# Fitting a nanobody to a strand and helix of an AAA domain-containing protein

A binder that covers a polar group on its target displaces water, and must offer something in its place. The site on this AAA domain-containing protein from Lewinellaceae poses that problem on uneven ground, where accessible backbone, greasy side chains and acidic residues lie close together. Each effect on binding described here comes from a computed assessment of a modelled structure, not from an experiment.

Target sequence: MNFILIFGPPAVGKMTVGKALAAKTGYKLMHNHVSLELANRFFDFGTDPFRKIDRLVRFGVFEVVADSDLPGFIFTFCWAMGLPEDRKYVDQIVKIFTDAGAKVHYVELTASQATRLKRNRHPDRLAEKPSKRNIAHSEKCLLSDDENYRENTLPGEMPERKIFKINNESLTADEVADLVMGHYGFPADV

Starting nanobody: EVQLVESGGGQVETGGSLRLSCQASGSTYVIQAMAWFRQRPGKEREFVATINEDGDATTYGSSVKGRFTISRDNAKSTVYLQMNSLKPEDTAVYYCYANEWGSHSWGQGTQVTVSS

Folding the sequences together gives this model.
């Protein structure tokens, strides 16, 4: 199976690209917020029970999917490049899939902060991510996140992962998905 | 910063063929993908074809699959679009695109006109 990790900074379009890729390939998508939104229905963000539900859902899904007959699976993540815990987390996920014989593909998205602020307000994002509907709060989180973390690779970083890095400033999600499919040779869903 | 120069556009009759070329220059890193997009009059931009850095993987838009072929000559830093069995619906400005490790570049576009 093909495992695709789409990563990049907040509001760069990981979910919309993941959806476009899933629609074009028939691959299944679990975006980063699926488990967070589930946990947040019961517990406040960052509490112990919140983190327990989030982890159980994610790793339960990864283990079952990796052993399945699915042709592909797409996961999205805000990966902080300088944070050892994020690297360890990504490596744990990747190991589940590689141990099951999956091919791992890294897709990195980048866009200017100005564009990501515009995308953060977009109605489609707000419909998919109810926790982001307080725009004043979500903008503050986006700006704070950019201040504290580097969530894009530097040129030549992690060359062994063969990261496909796309600046999507002027590309639609469908166009990005087409480029990803052509880069890895993913078949179209018929 | 990559500069892209398209050539090979022109006018052709329905059923005819054209070959577009796009030459890249000024790259600092590997150009991971090269692609063709097109814009028909009054329409949004449409994906045509893309090819990876090694030339071993491609994807085509549904409207051109089976008629168009993308190829790449890395020694010449050039991507080609062979367009066969052309239809009036293929009339558009064709744009070359390059992705160099998260830097994107667009060509100026070349006009293709397919007459009845």
């Amino acid at each position: 199976m093909n495992f695709i990790l789409i990563f990049g900074p907040p509001a760069v379009g990981k979910m919309t690209v993941g959806k476009a890729l899933a629609a074009k390939t028939g691959y299944k998508l679990m975006h980063n917020h699926v488990s967070l939104e589930l946990a947040n229905r019961f517990f406040d963000f960052g509490t112990d029970p919140f983190r327990k539900i989030d982890r159980l859902v994610r790793f339960g899904v990864f283990e079952v999917v990796a052993d399945s007959d699915l042709p592909g699976f797409i996961f999205t993540f805000c990966w902080a490049m300088g944070l050892p815990e994020d690297r360890k987390y990504v490596d744990q996920i990747v190991k589940i899939f590689t141990d099951a014989g999956a091919k791992v593909h890294y897709v990195e998205l980048t866009a200017s902060q100005a564009t990501r602020l515009k995308r953060n307000r977009h109605p489609d994002r707000l419909a998919e991510k109810p926790s982001k509907r307080n725009i004043a709060h979500s903008e503050k989180c986006l700006l704070s996140d950019d201040e504290n973390y580097r969530e894009n690779t530097l040129p030549g970083e992690m060359p062994e992962r063969k990261i496909f890095k796309i600046n999507n400033e002027s590309l639609t999600a469908d166009e990005v998905a087409d480029l990803v499919m052509g880069h890895y040779g993913f078949p179209a869903d018929v | 910063e990559v500069q892209l120069v398209e050539s090979g556009g022109g006018q052709v009759e329905t059923g005819g063929s054209l070959r577009l070329s796009c030459q890249a220059s000024g790259s600092t890193y590997v150009i991971q993908a090269m692609a063709w997009f097109r814009q028909r009059p009054g329409k949004e931009r449409e994906f045509v074809a893309t090819i990876n850095e090694d030339g071993d993987a491609t994807t085509y838009g549904s409207s051109v699959k089976g008629r168009f072929t993308i190829s790449r000559d890395n020694a010449k830093s050039t991507v080609y679009l062979q367009m066969n069995s052309l239809k009036p619906e293929d009339t558009a400005v064709y744009y070359c695109y390059a992705n160099e490790w998260g830097s994107h570049s667009w060509g100026q576009g070349t006009q293709v006109t397919v007459s009845s």

Both chains are numbered sequentially, so nanobody positions do not follow an antibody numbering scheme.

The site includes a target strand from Phe164 to Asn167, a loop carrying Ser170 and Leu171, and a helix bearing Glu175, Asp178, Leu179, Met181, Gly182 and His183. The nanobody's CDR1 and CDR3 loops meet the strand, while CDR2 and part of the framework lie against the helix. Each mutant carries one edit to the running best, which at first is the starting nanobody.

## A33S

Replacing Ala33 in CDR1 with serine is predicted to improve binding. Both side chains rest against the target's Phe164, and no new hydrogen bond appears, so the contacts do not explain the gain. Serine adds a hydroxyl with very little bulk, and this mutant becomes the running best.

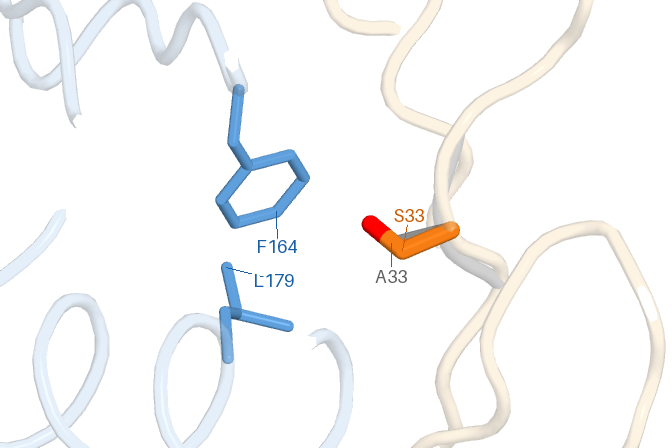
The A33S edit beside Phe164 and Leu179, with the old side chain in gray, the new one in orange and target residues in blue. Here and below, any dashes link polar atoms that lie close in one sampled model; the discussion ignores those that don't recur across predictions.

## N52S

With serine in place of Asn52 in CDR2, computed binding goes down sharply. Asparagine lies against the target's His183 and hydrogen-bonds to its backbone. Serine keeps the touch but loses the bond, probably because its shorter side chain cannot place a donor in the same spot. Asn52 stays.

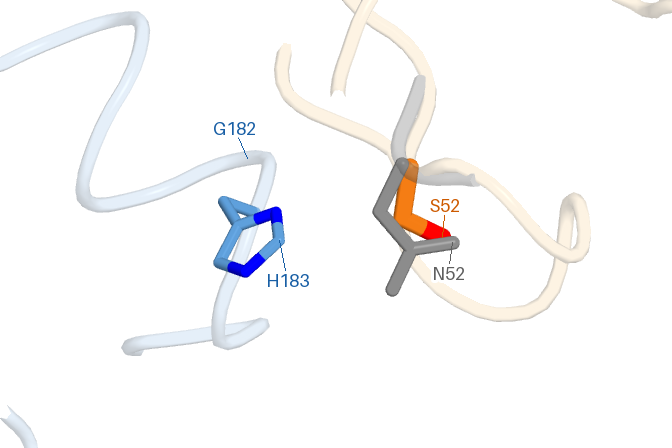
The N52S edit near the target's Gly182 and His183.

## G102M

Predicted affinity is lower when Gly102 in CDR3 becomes methionine. Glycine makes a backbone-to-backbone hydrogen bond with the target's Lys165, whereas methionine only grazes Asn167. Elsewhere, the binder's His104 leaves Asn167, its Asn99 gains contact with Ile166, and its Trp106 bonds to Ser170. These shifts apparently fail to make up for the loosened hold on the strand, and the edit is dropped.

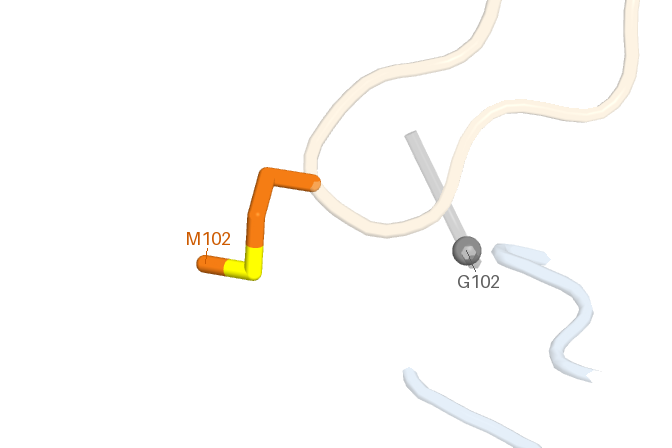
The G102M edit, with the old binder laid onto the new pose and no target residue close enough to be drawn.

## T59I

Changing Thr59 in CDR2 to isoleucine is predicted to impair binding severely. Threonine hydrogen-bonds to the backbone of the target's Gly182. Isoleucine sits against Met181 and Gly182 without that bond, and the binder's Thr50 loses its own contact with Gly182. The likely trouble is that a branched hydrocarbon covers polar backbone while offering too little in return. The running best is unchanged.

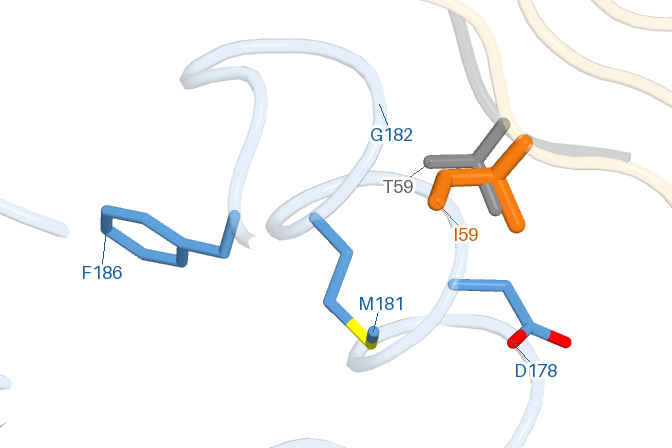
The T59I edit among the target's Asp178, Met181, Gly182 and Phe186.

## H104E

Computed binding goes up when glutamate replaces His104 in CDR3. Histidine leans on the target's Asn167, while glutamate forms a hydrogen bond with Ser170. A carboxylate is a good acceptor, and trading a simple touch for a directed bond to this polar loop plausibly accounts for the gain. The running best now carries A33S and H104E.

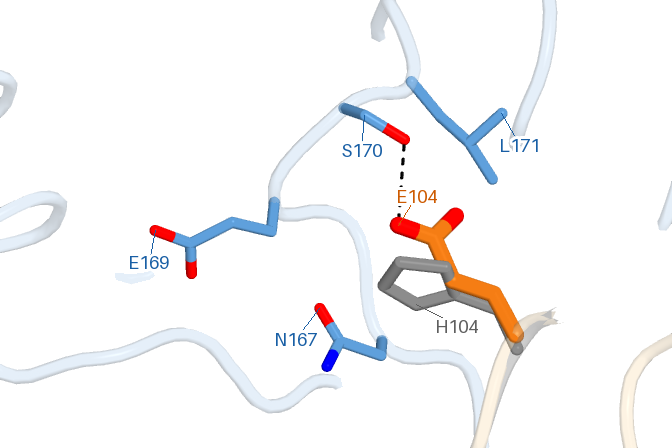
The H104E edit beside the target's Asn167, Glu169, Ser170 and Leu171.

## S33N

Asparagine at binder position 33 leaves predicted affinity about the same. Like serine, it touches the target's Phe164, and the binder's Trp101 picks up a contact with Lys165. The position seems to have room for a modest polar side chain, though the amide finds no bonding partner. Ser33 is retained.

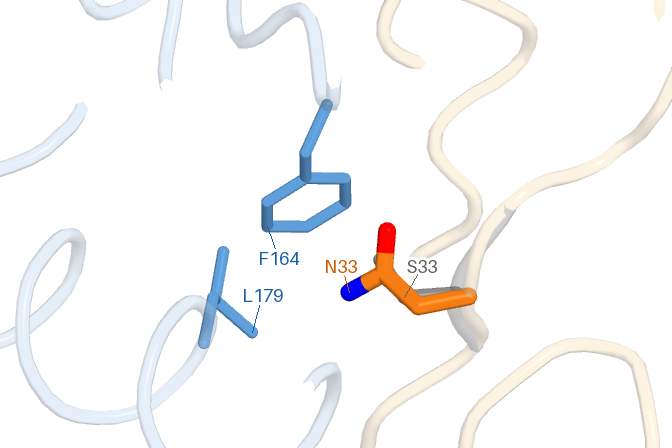
The S33N edit near the target's Phe164 and Leu179.

## N52K

Putting lysine at position 52 in CDR2 is predicted to impair binding. It still lies against the target's His183 but, like serine, lacks asparagine's bond to the backbone. The binder's Trp101 gains contacts with Ile163 and Lys165, which may soften the loss. A shorter and a longer replacement both give up the bond, suggesting that the amide's exact reach matters. Asn52 stays.

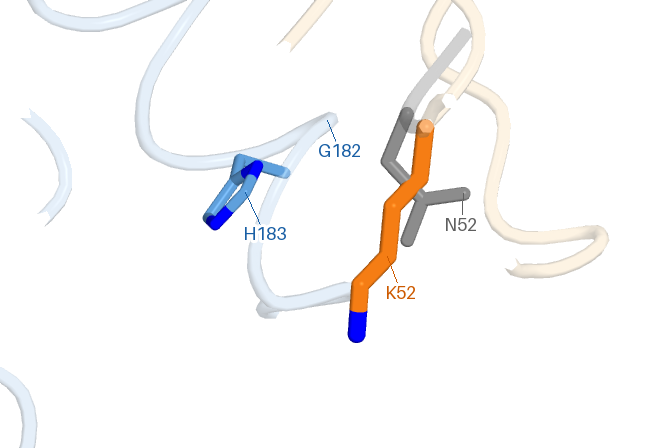
The N52K edit next to the target's Gly182 and His183.

## S33Y

Computed binding goes down steeply with tyrosine in place of the binder's Ser33. Serine sits against the target's Phe164, but the mutant cannot be placed on the target with confidence, so no new contacts can be trusted. A reasonable inference is that the ring is too large for this space. The edit is discarded.

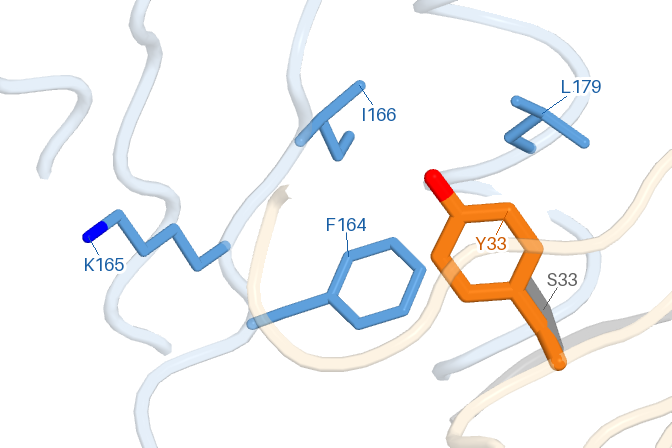
The S33Y edit with the target's Phe164, Lys165, Ile166 and Leu179.

## Q32R

Predicted affinity is far lower with arginine replacing Gln32 in CDR1. Glutamine hydrogen-bonds to the target backbone at Ile163 and Lys165, lies against Phe164, and bonds to His183 through its own backbone. Arginine bonds to the backbone of Lys162 and Ile163 and engages His183, but gives up Lys165 and Phe164. The binder's Tyr29 also loses Pro155.

An amide can both donate and accept hydrogen bonds, which suits the alternating NH and carbonyl groups along a strand edge. Arginine's side chain only donates and is longer, so it probably cannot reproduce that fit. Gln32 is kept.

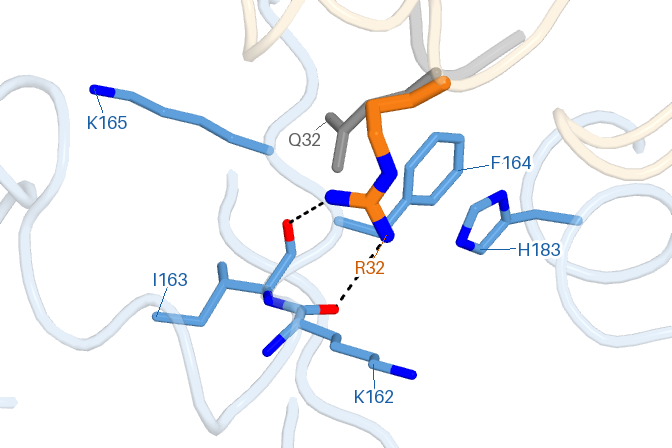
The Q32R edit alongside the target's Lys162 to Lys165 and His183.

## Q32Y

Tyrosine at the same CDR1 position makes computed binding go down. The ring keeps contact with the target's Phe164 but loses all of glutamine's hydrogen bonds, while the binder's Trp101 gains a touch on Pro155. Aromatic contact appears to be an inadequate substitute for pairing with the backbone, and Gln32 again remains.

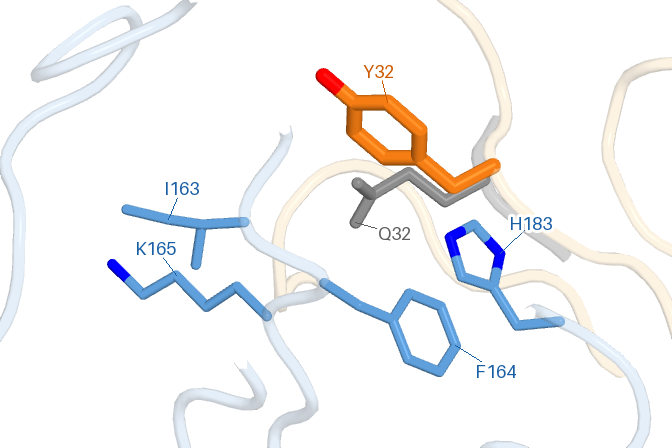
The Q32Y edit near the target's Ile163, Phe164, Lys165 and His183.

## T59Y

Replacing Thr59 in CDR2 with tyrosine is predicted to improve binding. The hydrogen bond to the target's Gly182 disappears, and the ring lies against Asp178 and Met181 instead. Isoleucine also lost that bond, so its absence alone cannot explain the earlier drop. Tyrosine reaches farther along the helix, and its flat face and polar tip may better suit a methionine beside an acid. T59Y joins A33S and H104E in the running best.

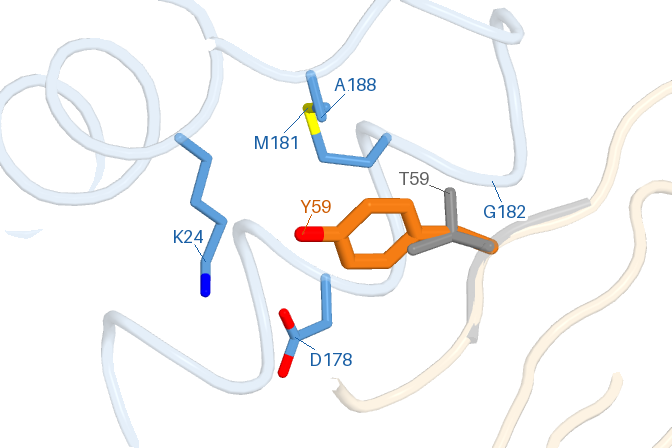
The T59Y edit among the target's Lys24, Asp178, Met181, Gly182 and Ala188.

## S33R

With arginine at binder position 33, predicted affinity is much lower. Serine touches only the target's Phe164, while arginine also reaches Leu179 and His183 and hydrogen-bonds to His183 and the Gly182 backbone. However, the binder's Gln32 shifts against His183 and loses its bonds to Ile163 and Lys165, and its Tyr29 leaves Pro155. The long side chain seems to gain its contacts by pushing CDR1 out of place, so Ser33 stays.

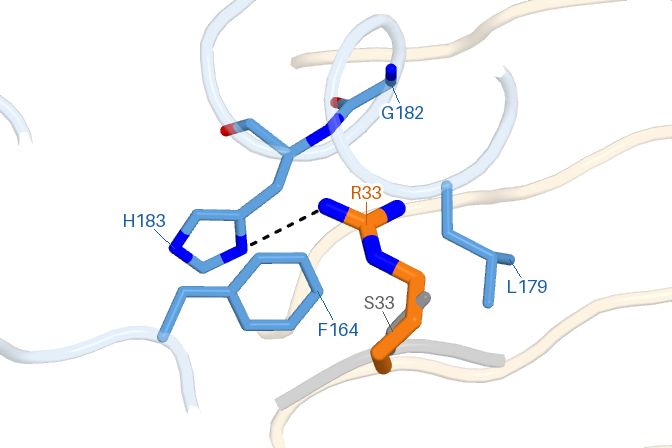
The S33R edit with the target's Phe164, Leu179, Gly182 and His183.

## T58K

Computed binding is essentially unchanged when Thr58 in CDR2 becomes lysine. Either residue only brushes the target's Gly182, although the binder's Thr50 regains contact with that glycine in the mutant. Position 58 seems too peripheral for the added charge to matter, and the edit is not kept.

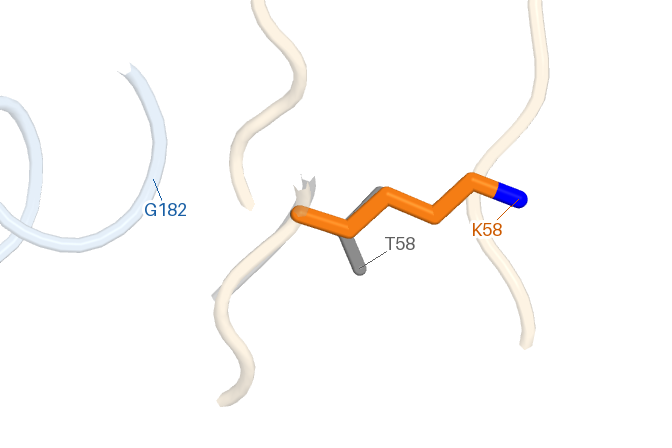
The T58K edit near the target's Gly182.

## G102T

Threonine in place of Gly102 in CDR3 has little effect on predicted affinity. The backbone bond to the target's Lys165 gives way to one with Asn167, and threonine touches Thr110 and Lys165. The binder's Trp101 also settles against Leu154 and Pro155. Unlike methionine, threonine keeps this position bonded to the strand, which may explain the even trade. Gly102 remains.

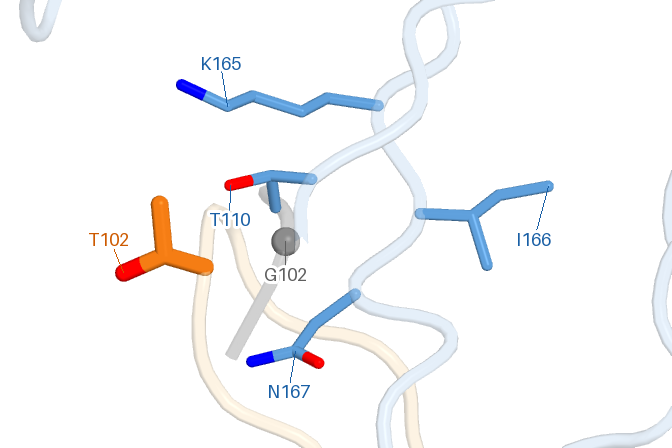
The G102T edit beside the target's Thr110, Lys165, Ile166 and Asn167.

## E53Y

Swapping Glu53 in CDR2 for tyrosine leaves computed binding roughly level. Glutamate just skims the target's His183, and tyrosine finds no lasting contact, while the binder's Thr50 again touches Gly182. A large ring presumably adds little when it has nothing to rest on. The running best keeps Glu53.

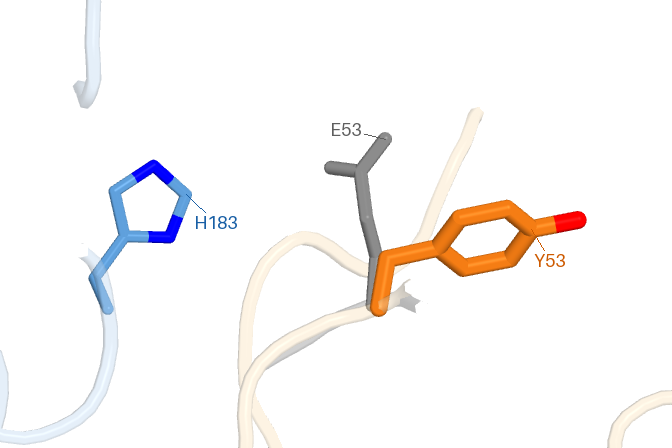
The E53Y edit near the target's His183.

## E104D

Shortening Glu104 in CDR3 to aspartate is predicted to make little difference to binding. Both carboxylates hydrogen-bond to the target's Ser170, which suggests that the accepting group matters more here than its exact reach. Glu104 is retained.

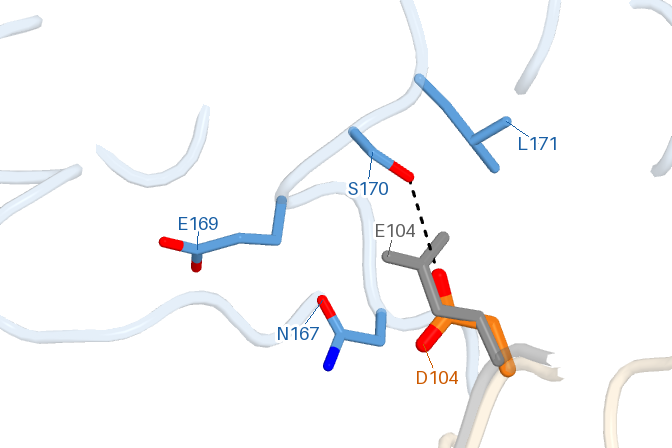
The E104D edit beside the target's Asn167, Glu169, Ser170 and Leu171.

## G102D

Predicted affinity holds about steady with aspartate replacing Gly102 in CDR3. As with threonine, the backbone bond moves from the target's Lys165 to Asn167. Aspartate touches Lys165 without forming a salt bridge, and the binder's Trp101 gains contacts with Thr153, Leu154 and Pro155. The loop appears to have another, similarly favorable arrangement, and Gly102 stays.

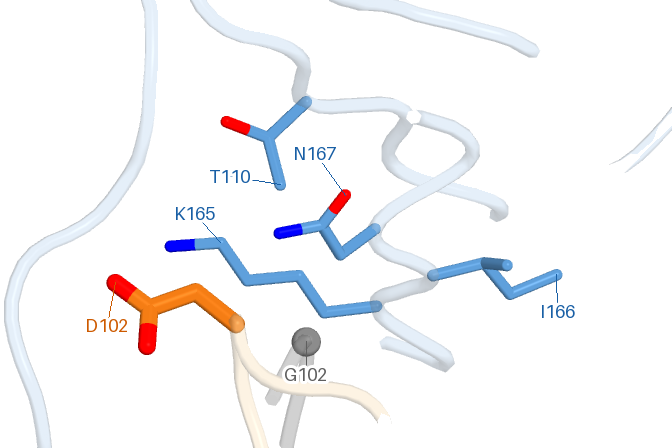
The G102D edit with the target's Thr110, Lys165, Ile166 and Asn167.

## A33S, T59Y and H104E together

The best design overall carries these three edits. Its predicted affinity is far higher than that of the starting nanobody, and its interface is modelled with confidence.

Final nanobody: EVQLVESGGGQVETGGSLRLSCQASGSTYVIQSMAWFRQRPGKEREFVATINEDGDATYYGSSVKGRFTISRDNAKSTVYLQMNSLKPEDTAVYYCYANEWGSESWGQGTQVTVSS

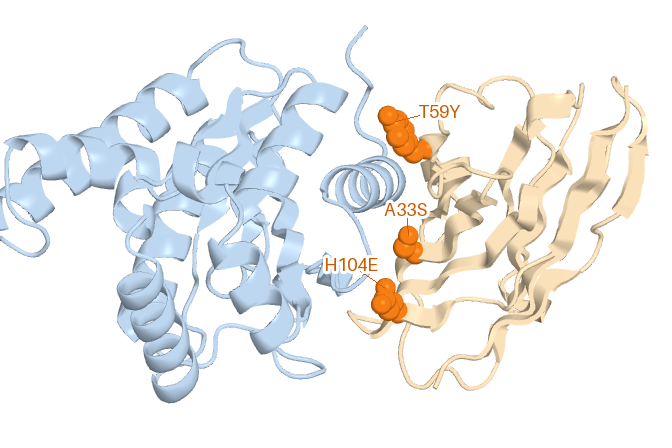
The whole final complex, with the target in pale blue, the binder in pale orange and the side chains that differ from the start as orange spheres.

## What this target wants from a binder

The predictions favor precise hydrogen bonding to the target's backbone. That means glutamine at binder position 32 for Ile163 and Lys165, and asparagine at 52 for His183. Binder position 102 should stay bonded to the strand, as it does with glycine, threonine or aspartate.

They also favor a small polar residue at 33 beside the target's Phe164, tyrosine at 59 against Asp178 and Met181, and a carboxylate at 104 for Ser170. Positions 53 and 58 tolerate the edits tried but gain nothing from them.

Other modelled contacts persist from start to finish, though no edit tests them. The binder's Arg45 forms a salt bridge with Glu175, its Phe37 and Phe47 lie along the helix, its Tyr97 and Trp106 cover Leu171, and its Asn99 bonds to the Lys165 backbone.

The predictions argue against bulky residues at 33, isoleucine at 59, methionine at 102, and edits that sacrifice the backbone bonds made by Gln32 or Asn52, even when they bring new contacts elsewhere.